# Fitting a minibinder to a fungal glycoside hydrolase

The surface this binder covers is a patchwork of helices and loops, with aliphatic and aromatic side chains lying among polar and charged ones. It belongs to the target, a fungal glycoside hydrolase family 19 catalytic domain-containing protein. The binder has 77 residues and three helices.

Target sequence: MVYKQYAQDQLDNINGIIRFVNNKDDLLGIHVGAAWGLNNRRLAYILATAEHDSNFRPIEEIGGAKKSYNPYFGRGYVQLTHKKNYVKYGELLNLDLLNRPDLALQEEVARVVLVHGMTYGWFTGKKLSDYIDKDHGNYVGARWIVNAQDNAQLIAKMAEFWEGYLFGNNTIGTRKAN

Starting binder: MSEEEKKEKEKIKKAIKSARLLLIFEIPPEYHIEGTKRYLKLVEENPPKTLEEVKEQFKKFREELKKEIKEKEEEEQ

This is the structural model for those sequences.
Amino acid sequence: MVYKQYAQDQLDNINGIIRFVNNKDDLLGIHVGAAWGLNNRRLAYILATAEHDSNFRPIEEIGGAKKSYNPYFGRGYVQLTHKKNYVKYGELLNLDLLNRPDLALQEEVARVVLVHGMTYGWFTGKKLSDYIDKDHGNYVGARWIVNAQDNAQLIAKMAEFWEGYLFGNNTIGTRKAN
Amino acid sequence: MSEEEKKEKEKIKKAIKSARLLLIFEIPPEYHIEGTKRYLKLVEENPPKTLEEVKEQFKKFREELKKEIKEKEEEEQ
């Protein structure tokens, strides 16, 4: 049994991602069905990615204003980068991300970009189902979904923790302020 | 505007937002942008005034869109 602690805002965001993936919001009695096609191993990798890339907080890339892709530098849980991706998600979400890329920092936006992009391969063409199924998870290879192999083994170990959490073998809790 | 009217308008806004996200999860990814744009256009042109109108409008739109997509994909095979 492994135990990790997070600040309350991180826990709120973790639970927000999990509820979004599990589609437990049944507003209006409109049932979505199994729209995401995600299992616990795929959700574990989503959580590991958000933890590693953003510490579960929708943040900006450090030094992004000096990059060639400014102003469309990394933002959110998954560090959405490049004009093309900002335009695509702006169209999907009905938000002017082209002229207001800062809106990608909103948690609701970051959550959709994270889950949708990894599920459907909008970042690189690679998607969760290419690496992870109900019986097996190539967590090392899955880093290609969002980037070219940086920190792949570290993130794979994080995914093993989240897999353990989602299957009931690991726990998380609140880091209390002194 | 009354407190009750404000609550109903907020429920309608939330319902439309949720319906848009639910739609994405029910159609193939190549239709995600088109589908959401068409739904938002329908809402803009026919603004629902109650939660029940949102539900009815969305259910009808969803079934029509899914049928159109199924027919289009069968023609491409």

Every structure and effect described here is computed rather than measured. Each round makes substitutions in the parent sequence, meaning the best design so far, and is judged against it.

## Contacts from all three helices

Round 1. Is A15G/K17V predicted to give the target a stronger partner than the starting binder?

Prediction: No, an equivalent one, so the parent stays. In helix 1, Gly15 only grazes target Leu28, where alanine packed, and Val17 gives up the salt bridge to target Glu108. New packing, including binder Leu21 against target Val112, may offset these losses.

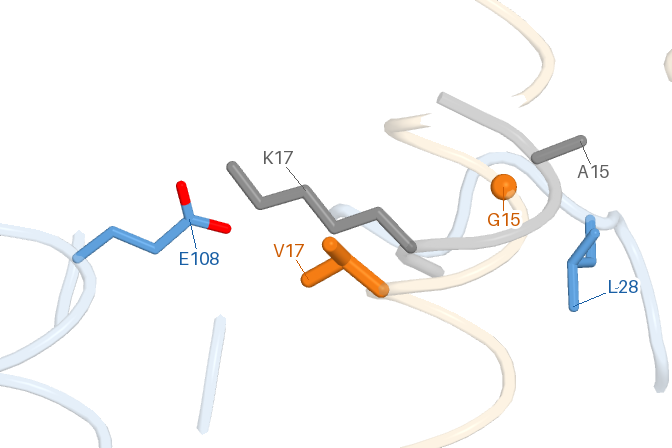
A15G/K17V beside target Leu28 and Glu108, with old side chains in gray, new ones in orange and target residues in blue. Each close-up shows one of several predicted models, with close polar atoms joined by dashes; the text counts only contacts that most of the models share.

Round 2. Does H32Y show enhanced predicted affinity over the parent sequence?

Prediction: No, greatly diminished. His32 in binder helix 2 hydrogen-bonds to target His116 and rests against target Tyr120. The variant cannot be placed reliably on the target, so it is only an inference that tyrosine is too large to preserve this arrangement.

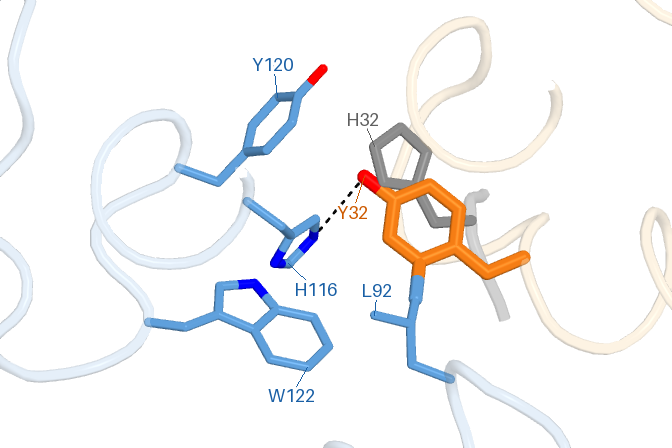
H32Y among target Leu92, His116, Tyr120 and Trp122.

Round 3. Does modelled binding get worse or better with I33S/K55F?

Prediction: Much worse, most likely. In the parent, Ile33 of helix 2 lies against target Glu91 and Trp122, while Lys55 of helix 3 meets target Leu28. No dependable bound structure emerges for the variant. Losing isoleucine's nonpolar bulk is a plausible cause, but the two substitutions cannot be separated.

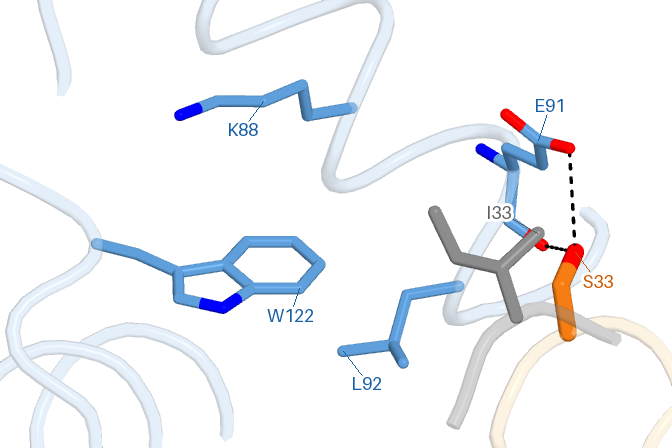
I33S near target Lys88, Glu91, Leu92 and Trp122.

Round 4. What does P29M do to the computed strength of the complex?

Prediction: Nothing notable. Methionine in helix 2 keeps proline's contact with target Tyr120 and also reaches Trp122. Elsewhere, binder Leu21 gains packing and Lys55 loses it, so the changes may cancel. Proline stays.

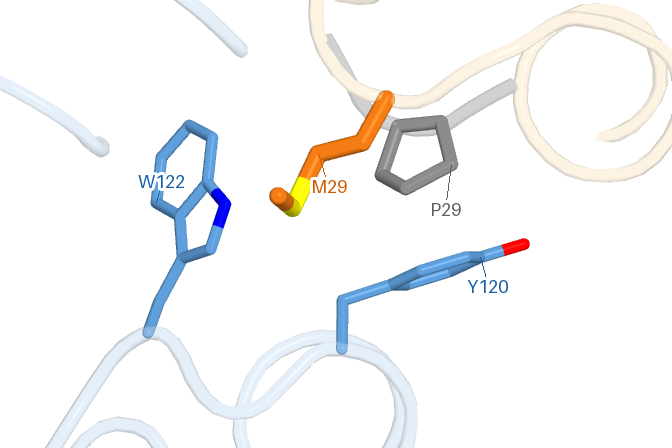
P29M next to target Tyr120 and Trp122.

## Helix 3 and the target's Leu28 loop

Round 5. How does predicted binding shift, if at all, with K55M?

Prediction: It doesn't shift appreciably. Methionine lies against target Leu28 as lysine does, which suggests that this contact uses the hydrocarbon part of lysine and has little need of its charge. The parent is retained.

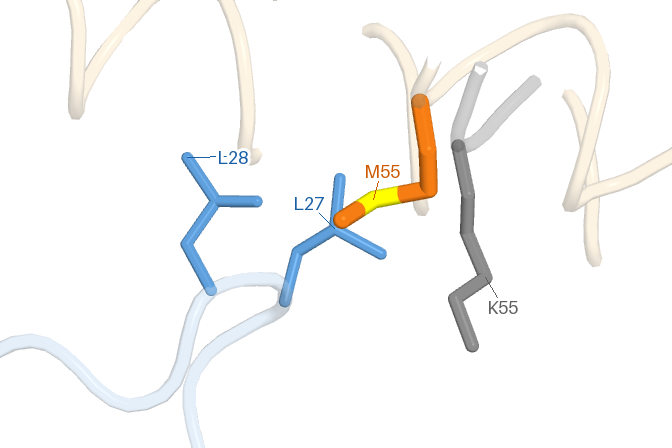
K55M alongside target Leu27 and Leu28.

Round 6. Should we expect L51V to give the target a stronger partner?

Prediction: No, an equivalent one. Neither leucine nor valine at this helix 3 position touches the target consistently. Extra packing appears along binder helix 1, but brings no clear benefit, and the substitution is dropped.

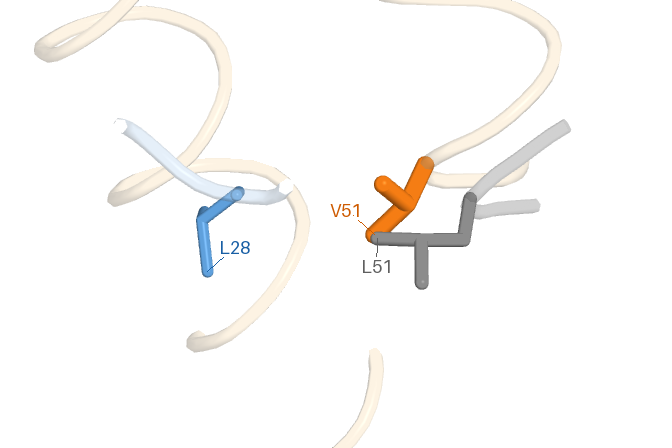
L51V with target Leu28.

## Around target His116 and Leu93

Round 7. Does H32Q enhance computed affinity over the parent sequence?

Prediction: Yes, it is enhanced, and H32Q is carried forward. Glutamine keeps the hydrogen bond to target His116 while giving up histidine's packing against Tyr120. Binder Phe25 trades target Val32 and Ala35 for Val115 and His116, and binder Leu21 meets target Val112. The flexible amide may satisfy its polar partner while letting helix 1 settle more favorably.

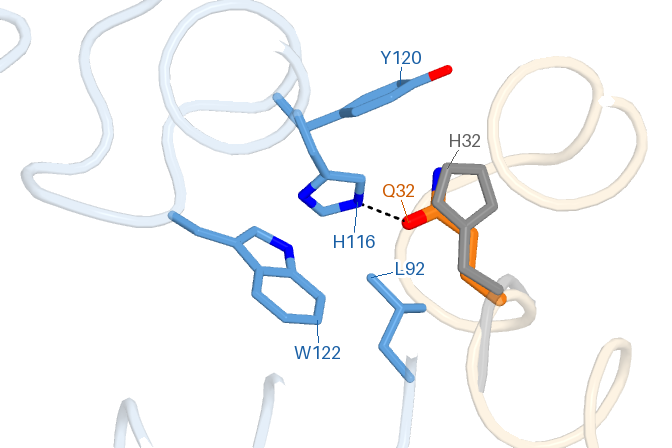
H32Q amid target Leu92, His116, Tyr120 and Trp122.

Round 8. Is binding expected to get worse or better with R20M?

Prediction: Better, most likely, so R20M joins H32Q in the parent. This helix 1 position loses arginine's hydrogen bond to the backbone of target Leu93 but still packs against that residue. Binder Thr36 gains a hydrogen bond to the backbone of target Leu92. An uncharged, nonpolar side chain plausibly suits this leucine surface better.

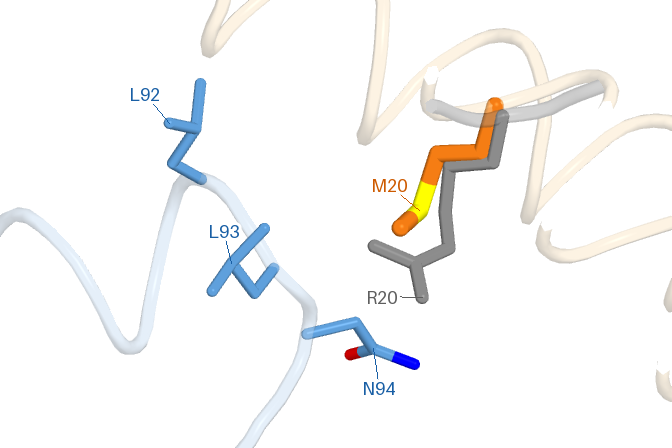
R20M beside target Leu92, Leu93 and Asn94.

## The leucine loop and the aromatic cluster

Round 9. What does L51Y do to the modelled strength of the complex?

Prediction: Nothing notable, and leucine stays. Tyrosine rests against target Leu28, which leucine only brushes. Further along helix 3, Phe58 picks up target Leu28 and Lys59 picks up target Ile30. The contacts do not explain why this added packing earns nothing.

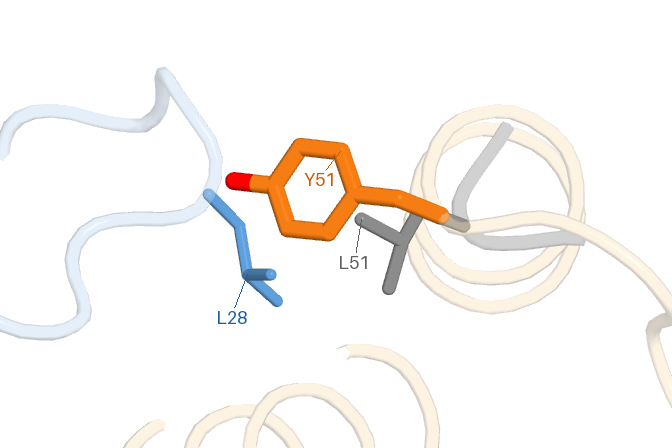
L51Y near target Leu28.

Round 10. Which way, if any, does F25L move predicted binding?

Prediction: It shifts downward. Phe25 in binder helix 1 nestles among target Phe20, Trp36, Val115, His116 and Tyr120, and its backbone hydrogen-bonds to Tyr120. Of these partners, leucine retains only Trp36. Being hydrophobic is apparently not enough here: the site seems to need the broad face of the ring, so Phe25 is kept.

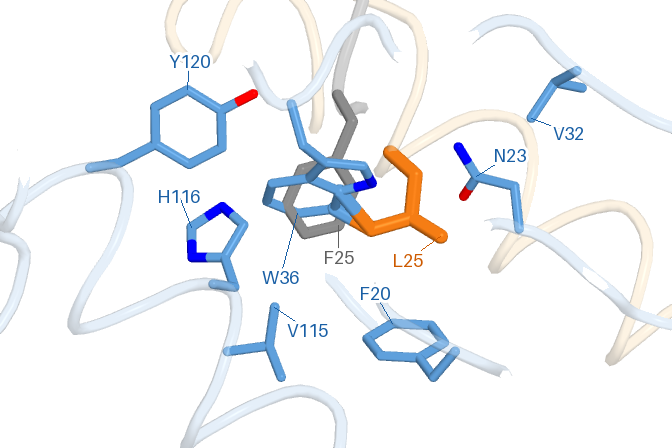
F25L with target residues including Phe20, Trp36, Val115, His116 and Tyr120.

Round 11. Does K14Y make the binder a stronger predicted partner for the target?

Prediction: No, an equivalent one. Lysine in helix 1 skims target Leu27, whereas tyrosine packs against it. As at position 51, an added ring against this loop seems to offer little, and the parent is unchanged.

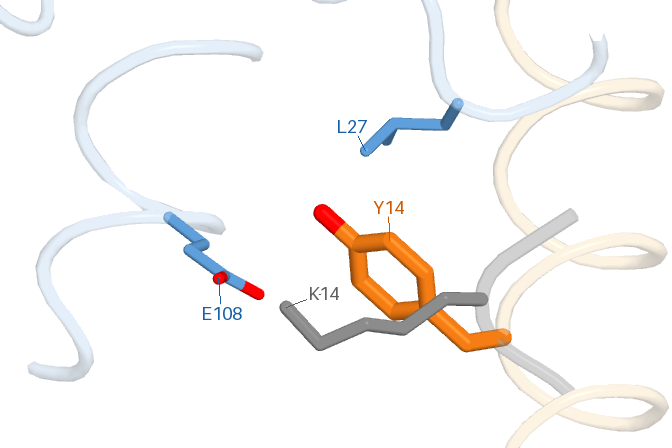
K14Y next to target Leu27 and Glu108.

## The surface around target Leu92

Round 12. Does the I24S variant show enhanced modelled affinity?

Prediction: No, diminished, and Ile24 stays in helix 1. Serine still touches target Leu92, but a small polar side chain probably covers it less well than isoleucine. Binder Thr36 also loses its hydrogen bond to the Leu92 backbone, and new packing by binder Ala15 and Phe25 does not rescue the variant.

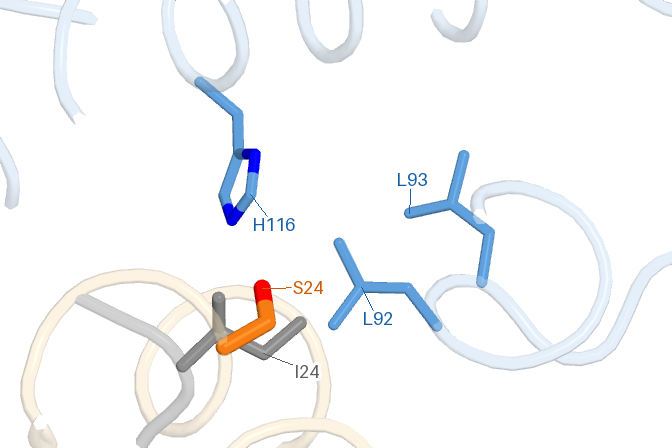
I24S alongside target Leu92, Leu93 and His116.

Round 13. Does computed binding get worse or better with T36V/E76K?

Prediction: Better, most likely, and both substitutions enter the parent. Val36 in helix 2 lacks threonine's hydroxyl, so light contact with target Glu91 and Leu92 replaces the hydrogen bond. Position 76 in helix 3 has no lasting target contact before or after, while binder Lys59 gains packing against target Ile30. A less polar residue at 36 or the charge reversal at 76 could be responsible; neither is tested alone.

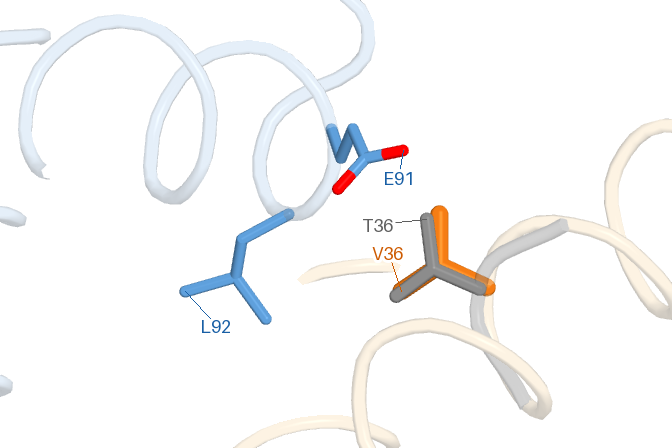
T36V beside target Glu91 and Leu92.

Round 14. What does Q32L do to the predicted strength of the complex?

Prediction: Weakens it greatly. Leucine cannot make glutamine's hydrogen bond to target His116, and the variant has no reliable placement on the target. Taken with histidine, glutamine and tyrosine, this suggests that position 32 needs a hydrogen-bonding group of suitable size and reach.

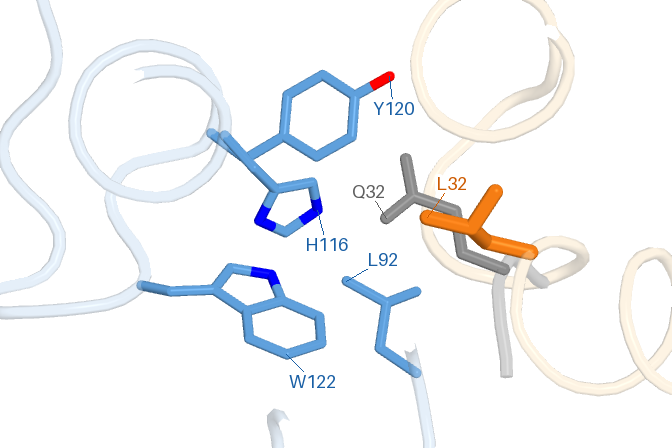
Q32L among target Leu92, His116, Tyr120 and Trp122.

## From helix 3 back to the aromatic cluster

Round 15. How is binding expected to shift with E52K?

Prediction: It doesn't shift noticeably. Neither side chain at this helix 3 position holds a contact with the target, which probably explains why reversing the charge matters so little. Glu52 remains.

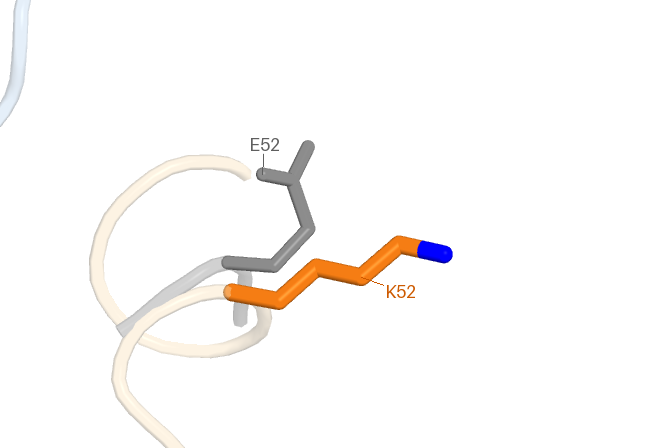
E52K, with no target residue close enough to be drawn.

Round 16. Is K55V predicted to give the target a stronger partner than the parent sequence?

Prediction: No, an equivalent one, so lysine stays. In this parent, Lys55 both packs against target Leu28 and hydrogen-bonds to its backbone. Valine keeps only the packing, suggesting that the hydrogen bond is dispensable.

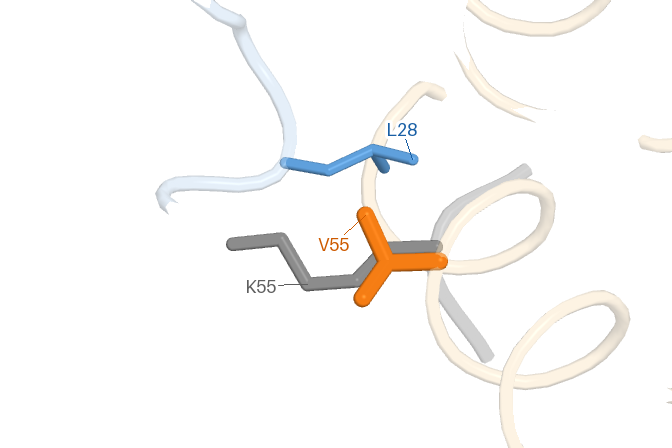
K55V next to target Leu28.

Round 17. Does F25L enhance predicted affinity now that the parent carries T36V/E76K?

Prediction: No, it is greatly diminished. Leucine touches target Ala35 and Trp36 but loses Phe20, Val115, His116 and Tyr120, along with the backbone hydrogen bond. Binder Lys59 also leaves target Ile30. A loss in two different parents strengthens the case for the ring.

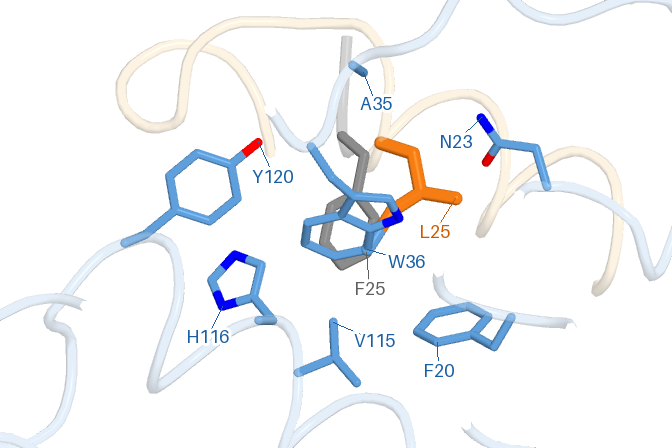
F25L with target residues including Phe20, Ala35, Trp36, His116 and Tyr120.

## The interface as a whole

The best design carries R20M/H32Q/T36V/E76K. It is predicted to bind far better than the starting binder, and its interface is modelled with confidence.

Final binder: MSEEEKKEKEKIKKAIKSAMLLLIFEIPPEYQIEGVKRYLKLVEENPPKTLEEVKEQFKKFREELKKEIKEKEEEKQ

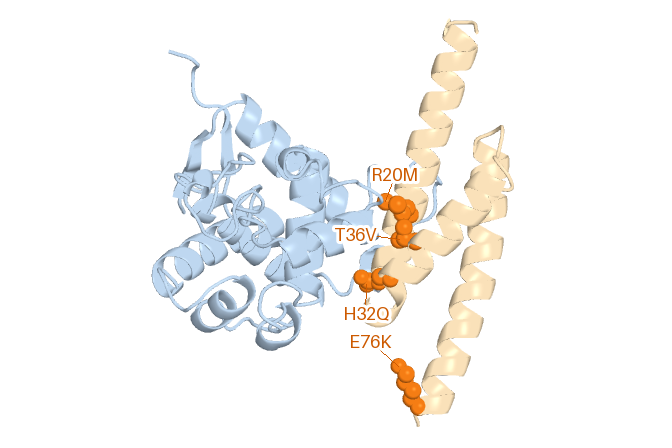
The final complex, with the target in pale blue, the binder in pale orange and side chains that differ from the start as orange spheres.

The predictions favor an interface built around binder positions 25 and 32: phenylalanine filling the target's aromatic cluster, and glutamine hydrogen-bonding to target His116. They also favor nonpolar cover for target Leu92 and Leu93, supplied by binder Ile24 and Met20. Val36 and Lys76 are favored as a pair. Binder Ile33, against target Glu91, Leu92 and Trp122, looks worth keeping, although it is never changed alone.

The substitutions to avoid are leucine at 25, tyrosine or leucine at 32, serine at 24, and the I33S/K55F combination. Extra packing against the target's Leu27 and Leu28 loop brings no clear predicted gain, and the hydrogen bonds from binder positions 20, 36 and 55 to the target backbone appear expendable. The polar contact that the predictions most clearly favor preserving is the one from binder position 32 to target His116.